# Tuning a minibinder against a SWIM-type domain

The target is a SWIM-type domain-containing protein from unclassified Acidobacteriota, and the sequence used here may be just one domain of it.

Target sequence: MLNIDQDRMEQIIQEAFDRVSGNRRWQTAIVKANRQIEENPYMHFDGSALLILSDSGEIYSANGSCQCRAYQEGFPCWHRAASRLVQCYNEILHE

The site spans the target's strand residues M43, H44, L51 to S54, G57 to I59 and S61, along with loop residues including M1, P41, Y42, D46 and D55. It mixes hydrophobic side chains with polar groups available for hydrogen bonding.

The 86-residue starting minibinder: QNYNYYKFSVPADDSRSQEILAEKIAKLLRKEGYTVKAERIESNPNIIMMAVIKSKKQVAAAIVIKKGDKLEVEMKGKNMNFKFLQ

This is the structural model for those sequences.
């Protein structure tokens, strides 16, 4: 169950972009993660990992690691980017 | 925004209660014409997550979470017709 205020998430995304300045693959992953957070309601944050259902119904658990092909090949993946964005968002809400 | 949302909890009677409940939910959804893909989450075995698919598109998700002596069920779907509650 994921309920995100997009205005607050935009601030978090800007900070994430600043942190990965000069890393195009991570910037691409963040853009895709934001789109998925806006358009894919089938995510659940369990307190440590973001559980994500793909369009085909595959399940990924993202928390610094993932099970997707991109992660297995050592590349940034949008699932991990989404997990970090959601973690930051929840940390701000619980101050 | 136009999603139906359902959440409820039931007692966990024994070690298999979670799987039995997840299978019952999946069976009821399949009877209504949905395809259901269910997986126990390897990184958190207390969680079984289900993708609900119709016409090759995911239209809902269900999750069964074991918390001590309780099972929590959460379902979210767009224009879902749920008959399994009775």
């Amino acid at each position: 169950m994921l309920n995100i205020d997009q205005d607050r998430m935009e601030q978090i995304i800007q900070e994430a972009f600043d942190r990965v300045s000069g890393n195009r693959r991570w910037q691409t992953a963040i853009v895709k993660a934001n789109r998925q957070i806006e358009e894919n309601p089938y995510m659940h944050f369990d307190g440590s990992a973001l559980l994500i259902l793909s369009d085909s119904g595959e399940i990924y658990s993202a928390n610094g690691s993932c099970q997707c092909r991109a992660y297995q090949e050592g590349f940034p993946c949008w699932h991990r980017a989404a997990s970090r964005l959601v973690q930051c968002y929840n940390e701000i809400l619980h101050e | 925004q136009n999603y139906n949302y359902y959440k409820f909890s039931v007692p966990a009677d024994d070690s298999r209660s979670q799987e039995i409940l997840a299978e019952k939910i999946a069976k009821l959804l399949r009877k209504e014409g949905y395809t259901v893909k269910a997986e126990r989450i390897e990184s958190n075995p207390n969680i079984i997550m289900m993708a609900v698919i119709k016409s090759k598109k995911q239209v809902a998700a269900a999750i069964v979470i074991k918390k001590g002596d309780k099972l929590e069920v959460e379902m979210k779907g767009k224009n879902m017709n749920f008959k399994f509650l009775q």

The binder meets this site with its strands and a loop. Every structure here is modelled, and every gain, loss or tie is a computational estimate rather than a measurement. Mutations always refer to the binder, and each step builds on the best design so far.

## I65L + E74Y

Where does this variant land relative to the starting design? Below it, in the prediction. I65 only grazes target H44, while E74 hydrogen-bonds to the backbone of target M1. Tyrosine replaces that acid with a bulky ring, but the variant has no reliable pose to show which mutation matters.

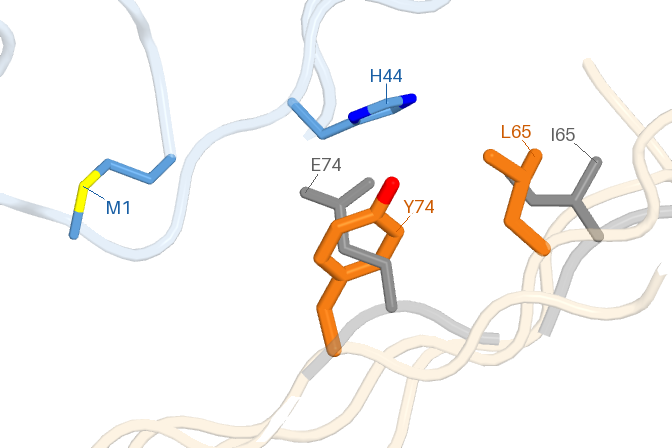
E74Y and I65L near target M1 and H44, with old side chains in gray, new ones in orange and target residues in blue. The close-ups each come from a single predicted structure, whose polar contacts are dashed; a bond that most other predictions lack is treated as absent in the text.

## E39L + I41L

Should this pair be carried forward? No, it is predicted to undermine binding. E39 rests against target I59, and I41 against target L51. Leucine looks reasonable beside such greasy partners, yet the model cannot place the variant confidently, so matching hydrophobicity may not be enough.

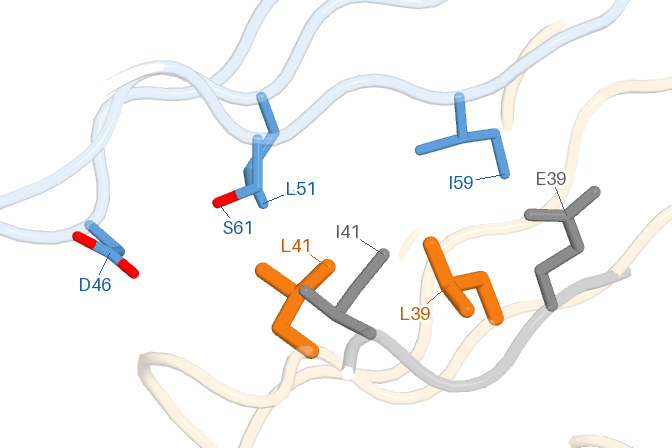
I41L and E39L with target D46, L51, I59 and S61.

## Y3L + A51V + E74R + K78S

Is this variant a poorer binder than the starting design? Yes, by the computed estimate. Y3 lies against target P41, A51 against target G57, and K78 brushes target Y42. E74R also reverses the charge beside target M1. With the new pose uncertain, no single cause stands out.

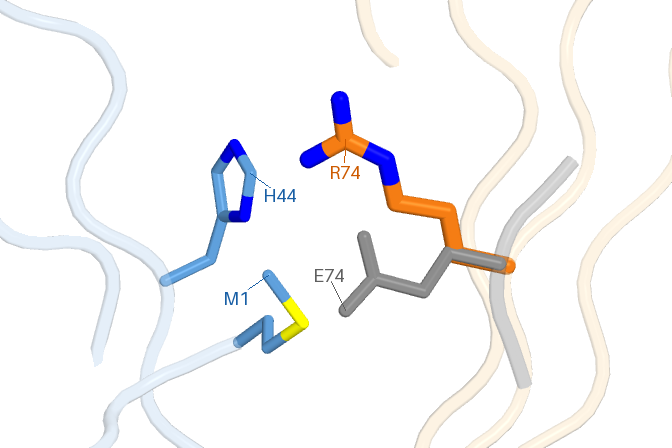
E74R near target M1 and H44, overlaid on the earlier design's pose.

## S15P + I47L

If we make these mutations, do we lose affinity? Yes, predicted affinity falls. S15 has no lasting target contact, whereas I47 nestles against target D46 and L51. Proline could strain the binder's loop, or leucine could fit less well, but no dependable pose emerges to decide.

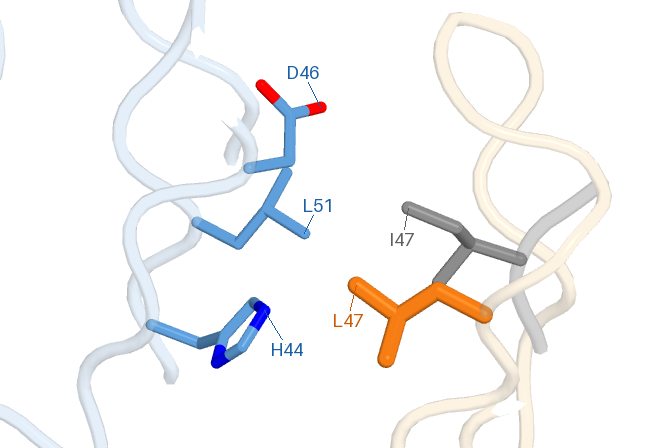
I47L with target H44, D46 and L51.

## I41A + E74Y

How does this variant rank against the starting design? It is predicted to sit lower, with no convincing pose. Alanine removes most of the side chain that covers target L51, and tyrosine again replaces the acid bonded to target M1. Either could be responsible.

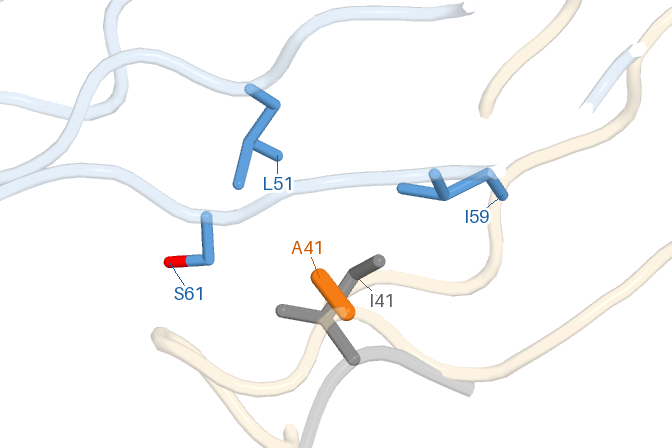
I41A near target L51, I59 and S61, overlaid on the earlier design's pose.

## A61L + I63L

Is this pair worth keeping? Yes, it is predicted to boost binding, and it becomes the best design so far. A61 touches target Y42, and leucine extends that reach to target M43 and L53, plausibly filling spare hydrophobic space. Position 63 keeps its contact with target H44.

Elsewhere, binder Y3 picks up target M1, and K76 hydrogen-bonds to the backbone of target M43. The E74 bond to target M1 disappears, so it seems dispensable. The new contacts point toward L61, although the two mutations are not tested apart.

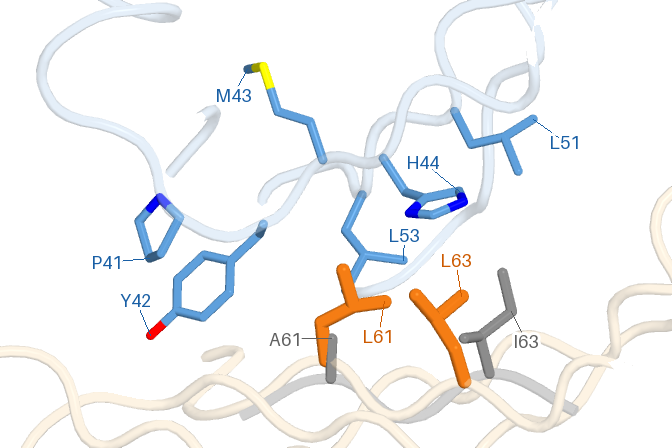
A61L and I63L among target P41, Y42, M43, H44, L51 and L53.

## E39Y + K56M

Does this variant bind more weakly than the best design so far? Yes, much more weakly in the model. E39 leans on target I59, and K56 barely reaches target D55. Both charges give way to hydrophobic groups, and the ring may crowd the interface, though the pose is too uncertain to tell.

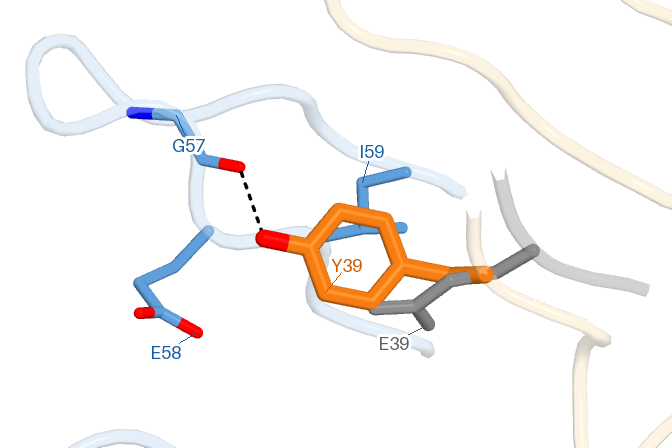
E39Y beside target G57, E58 and I59.

## K56V + V59W

Do these mutations cost affinity? Yes, the predicted loss is large. K56 is peripheral, but V59 makes a backbone hydrogen bond with target Y42. Tryptophan keeps the same backbone atoms, so any harm it does may come from bulk shifting the strand. No trustworthy pose is available to check.

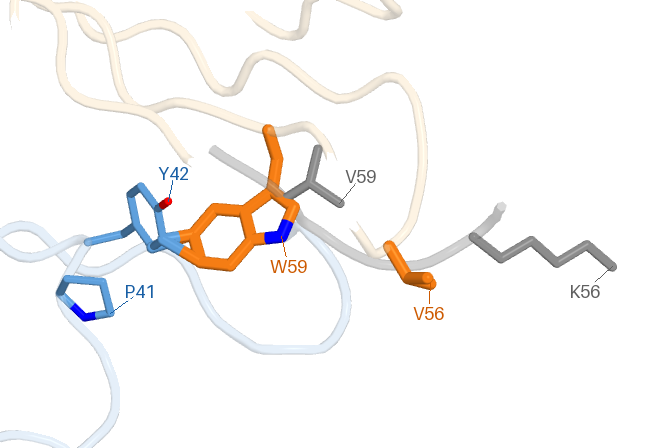
V59W and K56V with target P41 and Y42.

## Y3A + E39Q + I53V + L63Y

Where does this set land relative to the best design so far? Far below it, as computed, and without a credible pose. Y3A removes the ring touching target M1 and P41, while L63Y puts a larger one beside target H44. The gentler swaps, E39Q by target I59 and I53V near target G57, cannot be cleared of blame.

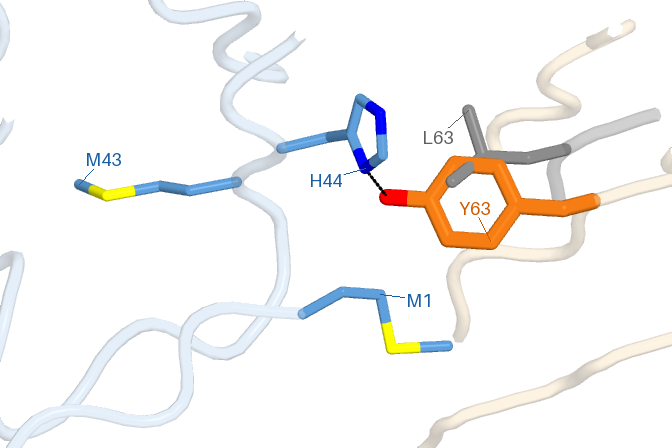
L63Y with target M1, M43 and H44.

## S43T + Q58A

Should these two go into the design? Yes, they bring a large predicted gain and make the new best design so far. Threonine preserves the hydrogen bond from position 43 to target S61. Q58 lies against target Y42 and L53 and bonds to the backbone of target S54. Alanine keeps that packing and instead forms a backbone-to-backbone hydrogen bond with target D55.

Binder Y5 now reaches target M1, M49 reaches target I52, and A51 reaches target I59, while Y3 lets go of target M1 and K76 loses its bond to target M43. A smaller residue at 58 may let the surfaces settle together, but the credit belongs to the pair.

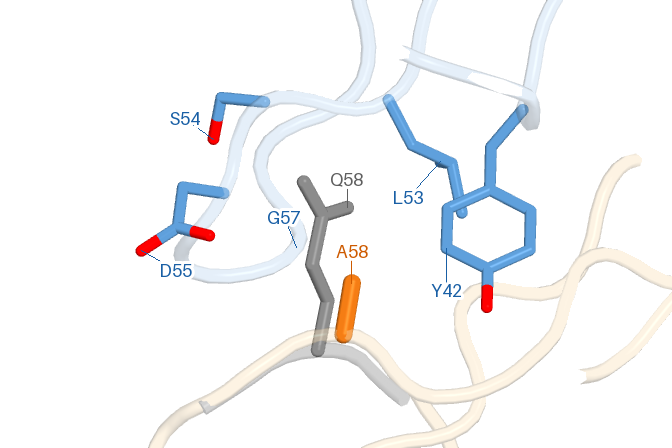
Q58A with target Y42, L53, S54, D55 and G57.

## Y3I + K56G

Is this a poorer binder than the best design so far? No, it is predicted to be equivalent, and it is not adopted. Isoleucine touches target P41, where Y3 currently has no steady contact, and glycine skims target D55 and S56 much as lysine does. Binder K76 regains its bond to target M43 while L61 loses target M1, changes that may offset each other.

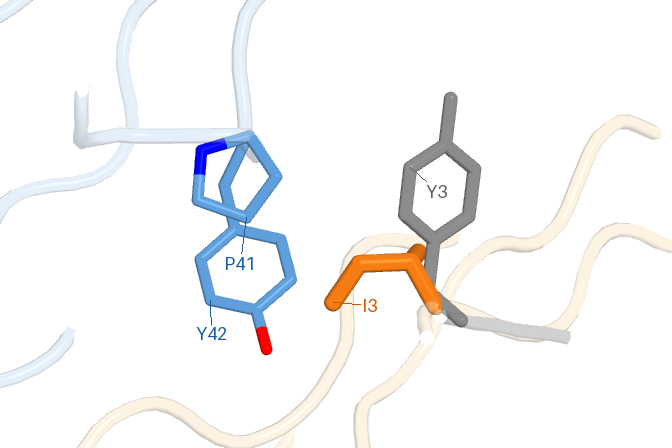
Y3I next to target P41 and Y42.

## I41N + N44R

Do we give up affinity with this pair? Yes, a great deal in the prediction. I41N puts a polar amide against hydrophobic target L51, and N44R replaces a compact hydrogen-bond partner of target D46 with a long, charged one. Losing the hydrophobic contact is a plausible cause, but the pose is unresolved.

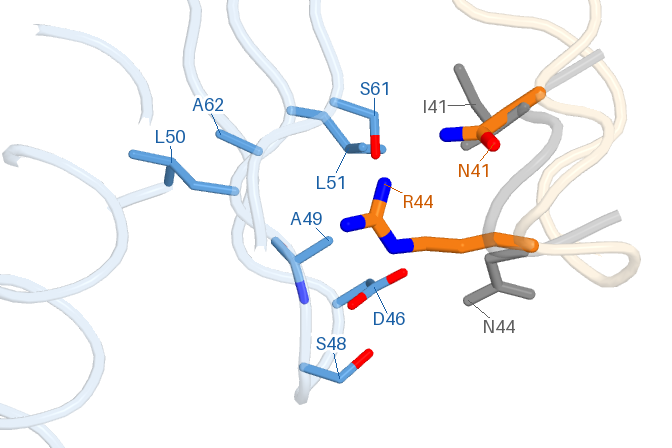
N44R and I41N around target D46, S48, L51 and S61, overlaid on the earlier design's pose.

## Y5D + E39R + A58K + L63R

How does this variant compare with the best design so far? Its predicted standing is far lower, and it has no reliable pose. Y5 touches target M1, E39 target I59, A58 target Y42 and L53, and L63 target H44. Three of these positions acquire a charge and the other reverses one, which probably suits close packing poorly.

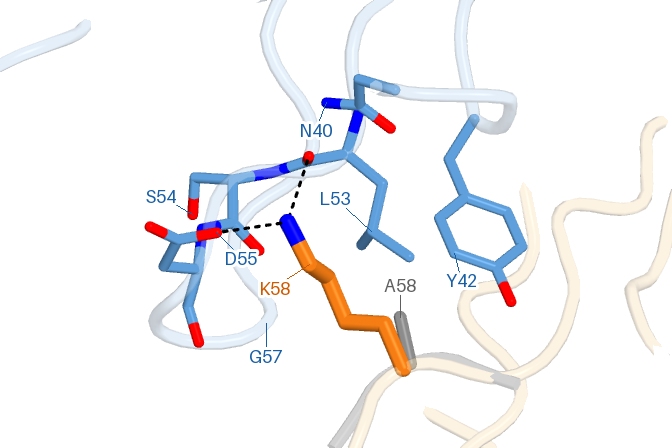
A58K near target Y42, L53, S54 and D55.

## M49W + I53A + L63Y + K76M

Does this set belong in the design? No, it is expected to weaken binding sharply. Flexible M49 fits across target L51, I52, L53 and I59, which a rigid tryptophan may struggle to copy. The other mutations alter contacts with target G57 (I53), H44 (L63), and M1 and P41 (K76). The uncertain pose leaves the cause open.

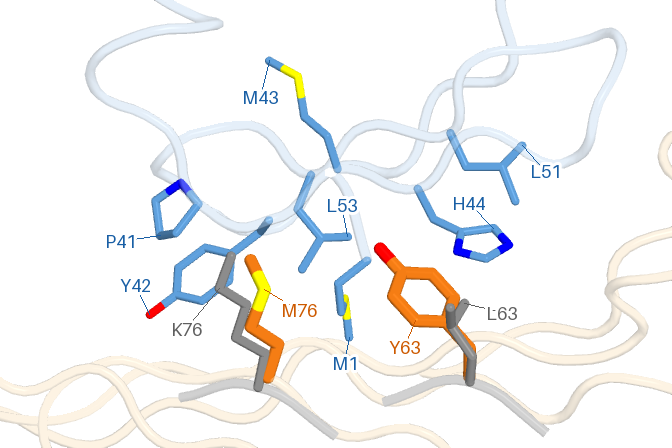
K76M and L63Y near target M1, P41, Y42 and H44, overlaid on the earlier design's pose.

## N4S + K56G + A58P + G77A

Is this variant a weaker binder than the best design so far? No, it is predicted to be stronger, and all four mutations are carried forward. Proline keeps position 58 against target Y42 and L53, and trades the backbone bond with target D55 for packing against it. Its ring may also stiffen the strand.

Binder S4 and G56 have no steady target contact, and A77 only brushes target Y42. L63 gains target M1, while A51 and I53 ease away from target G57. Proline makes the clearest interface change, but its effect is not isolated.

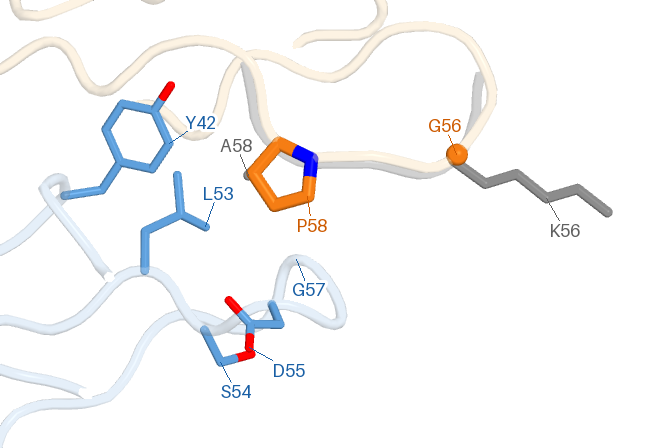
A58P and K56G with target Y42, L53, S54, D55 and G57.

## P58E + A60F + L61F + I65R

Does affinity drop with these mutations? Yes, steeply in the model. Glutamate brings a negative charge near target D55, and phenylalanine enlarges L61, which already meets target M1, Y42 and M43. A60 and I65, both barely in contact, grow too. Crowding and repulsion are plausible, though no firm pose confirms either.

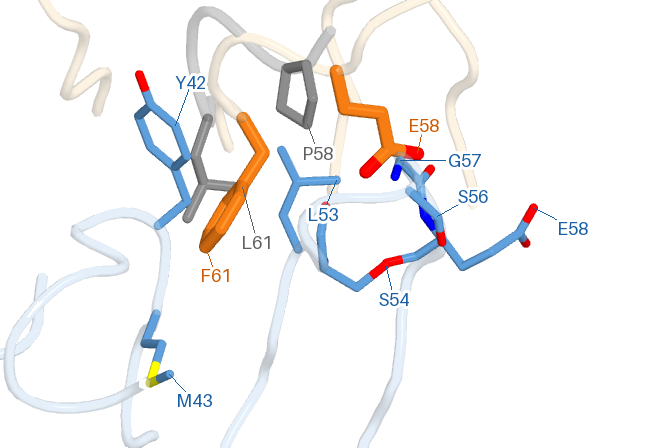
L61F and P58E near target Y42, M43, L53 and S54, overlaid on the earlier design's pose.

## D13K + I53L

Where does this pair land relative to the best design so far? On par in the prediction, so it is left out. Position 13 has no steady target contact before or after, and position 53 only grazes target G57 either way. Binder N44 stops packing against target D46 and E74 loses its bond to target M1, at no apparent cost.

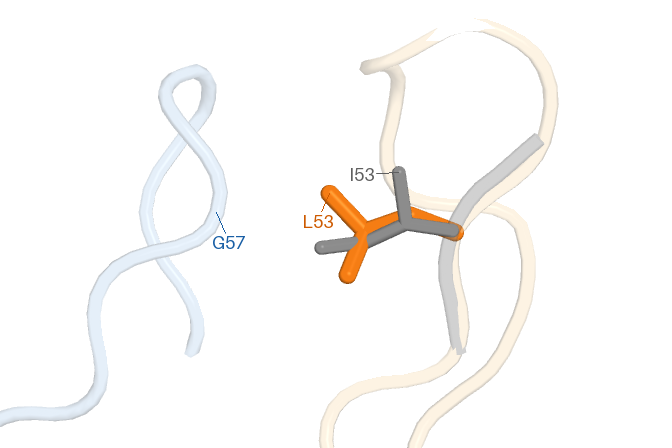
I53L beside target G57.

## N44R + M49I

Should this pair be adopted? No, it is predicted to impair binding. Arginine forms a salt bridge with target D46 and hydrogen-bonds to that residue's backbone and to target S48. However, isoleucine at 49 keeps target L51 and I59 but loses target I52 and L53, and binder T43 loses its bond to target S61. The new polar contacts apparently do not make up for those losses.

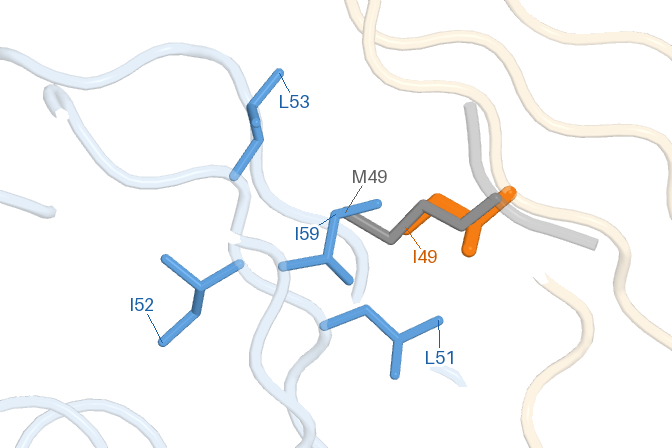
M49I with target L51, I52, L53 and I59.

## P58A + A60V

Is this a poorer binder than the best design so far? Yes, according to the prediction. Alanine restores the backbone bond with target D55 but gives up proline's packing on target Y42, L53 and D55. Position 60 still barely meets target Y42 and L53.

Binder Y5 and L61 lose target M1, and A51 loses target I59, despite renewed contacts with target G57 and a bond from binder Y3 to the backbone of target E39. Since A58 packs well in an earlier design, valine may share the blame.

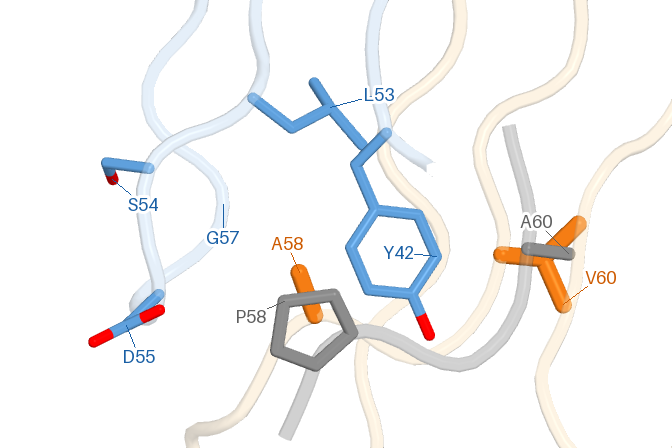
P58A and A60V with target Y42, L53, S54, D55 and G57.

## What this target wants

The best design overall carries N4S + S43T + K56G + Q58P + A61L + I63L + G77A. It ranks far above the start and has a confidently predicted interface.

Final sequence: QNYSYYKFSVPADDSRSQEILAEKIAKLLRKEGYTVKAERIETNPNIIMMAVIKSGKPVALALVIKKGDKLEVEMKAKNMNFKFLQ

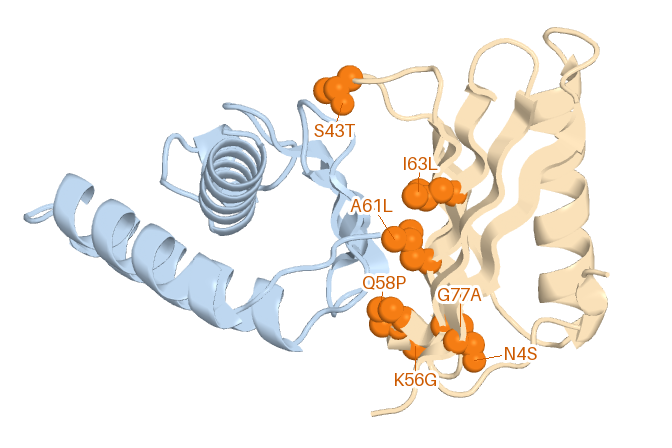
The final complex, with the target in pale blue, the binder in pale orange and side chains that differ from the start as orange spheres.

The predictions favor well-fitted hydrophobic side chains across the target's strands. On the binder, that means flexible methionine at 49 over target L51, I52, L53 and I59, with isoleucines at 41 and 47 against target L51. Position 58 suits a compact residue, proline or alanine, against target Y42 and L53. Leucines at 61 and 63 cover target M1, Y42, M43 and H44, while Y3, Y5 and K76 add packing around target M1 and P41.

The favored design also keeps polar anchors: V59 to target Y42 through a backbone bond, T43 to target S61, N44 to target D46, and K37 to target G57 and E58. Binder positions 13 and 53 appear to tolerate the swaps in the neutral step, and glycine is accepted at 56.

The predictions argue against large aromatics at 49, 59, 61 and 63, charges at 58 and 63, and trading hydrophobic packing for a salt bridge. Every variant that changes E39 or I41 also ranks lower. These mutations all come with others, so treat them as cautions rather than rules for single positions.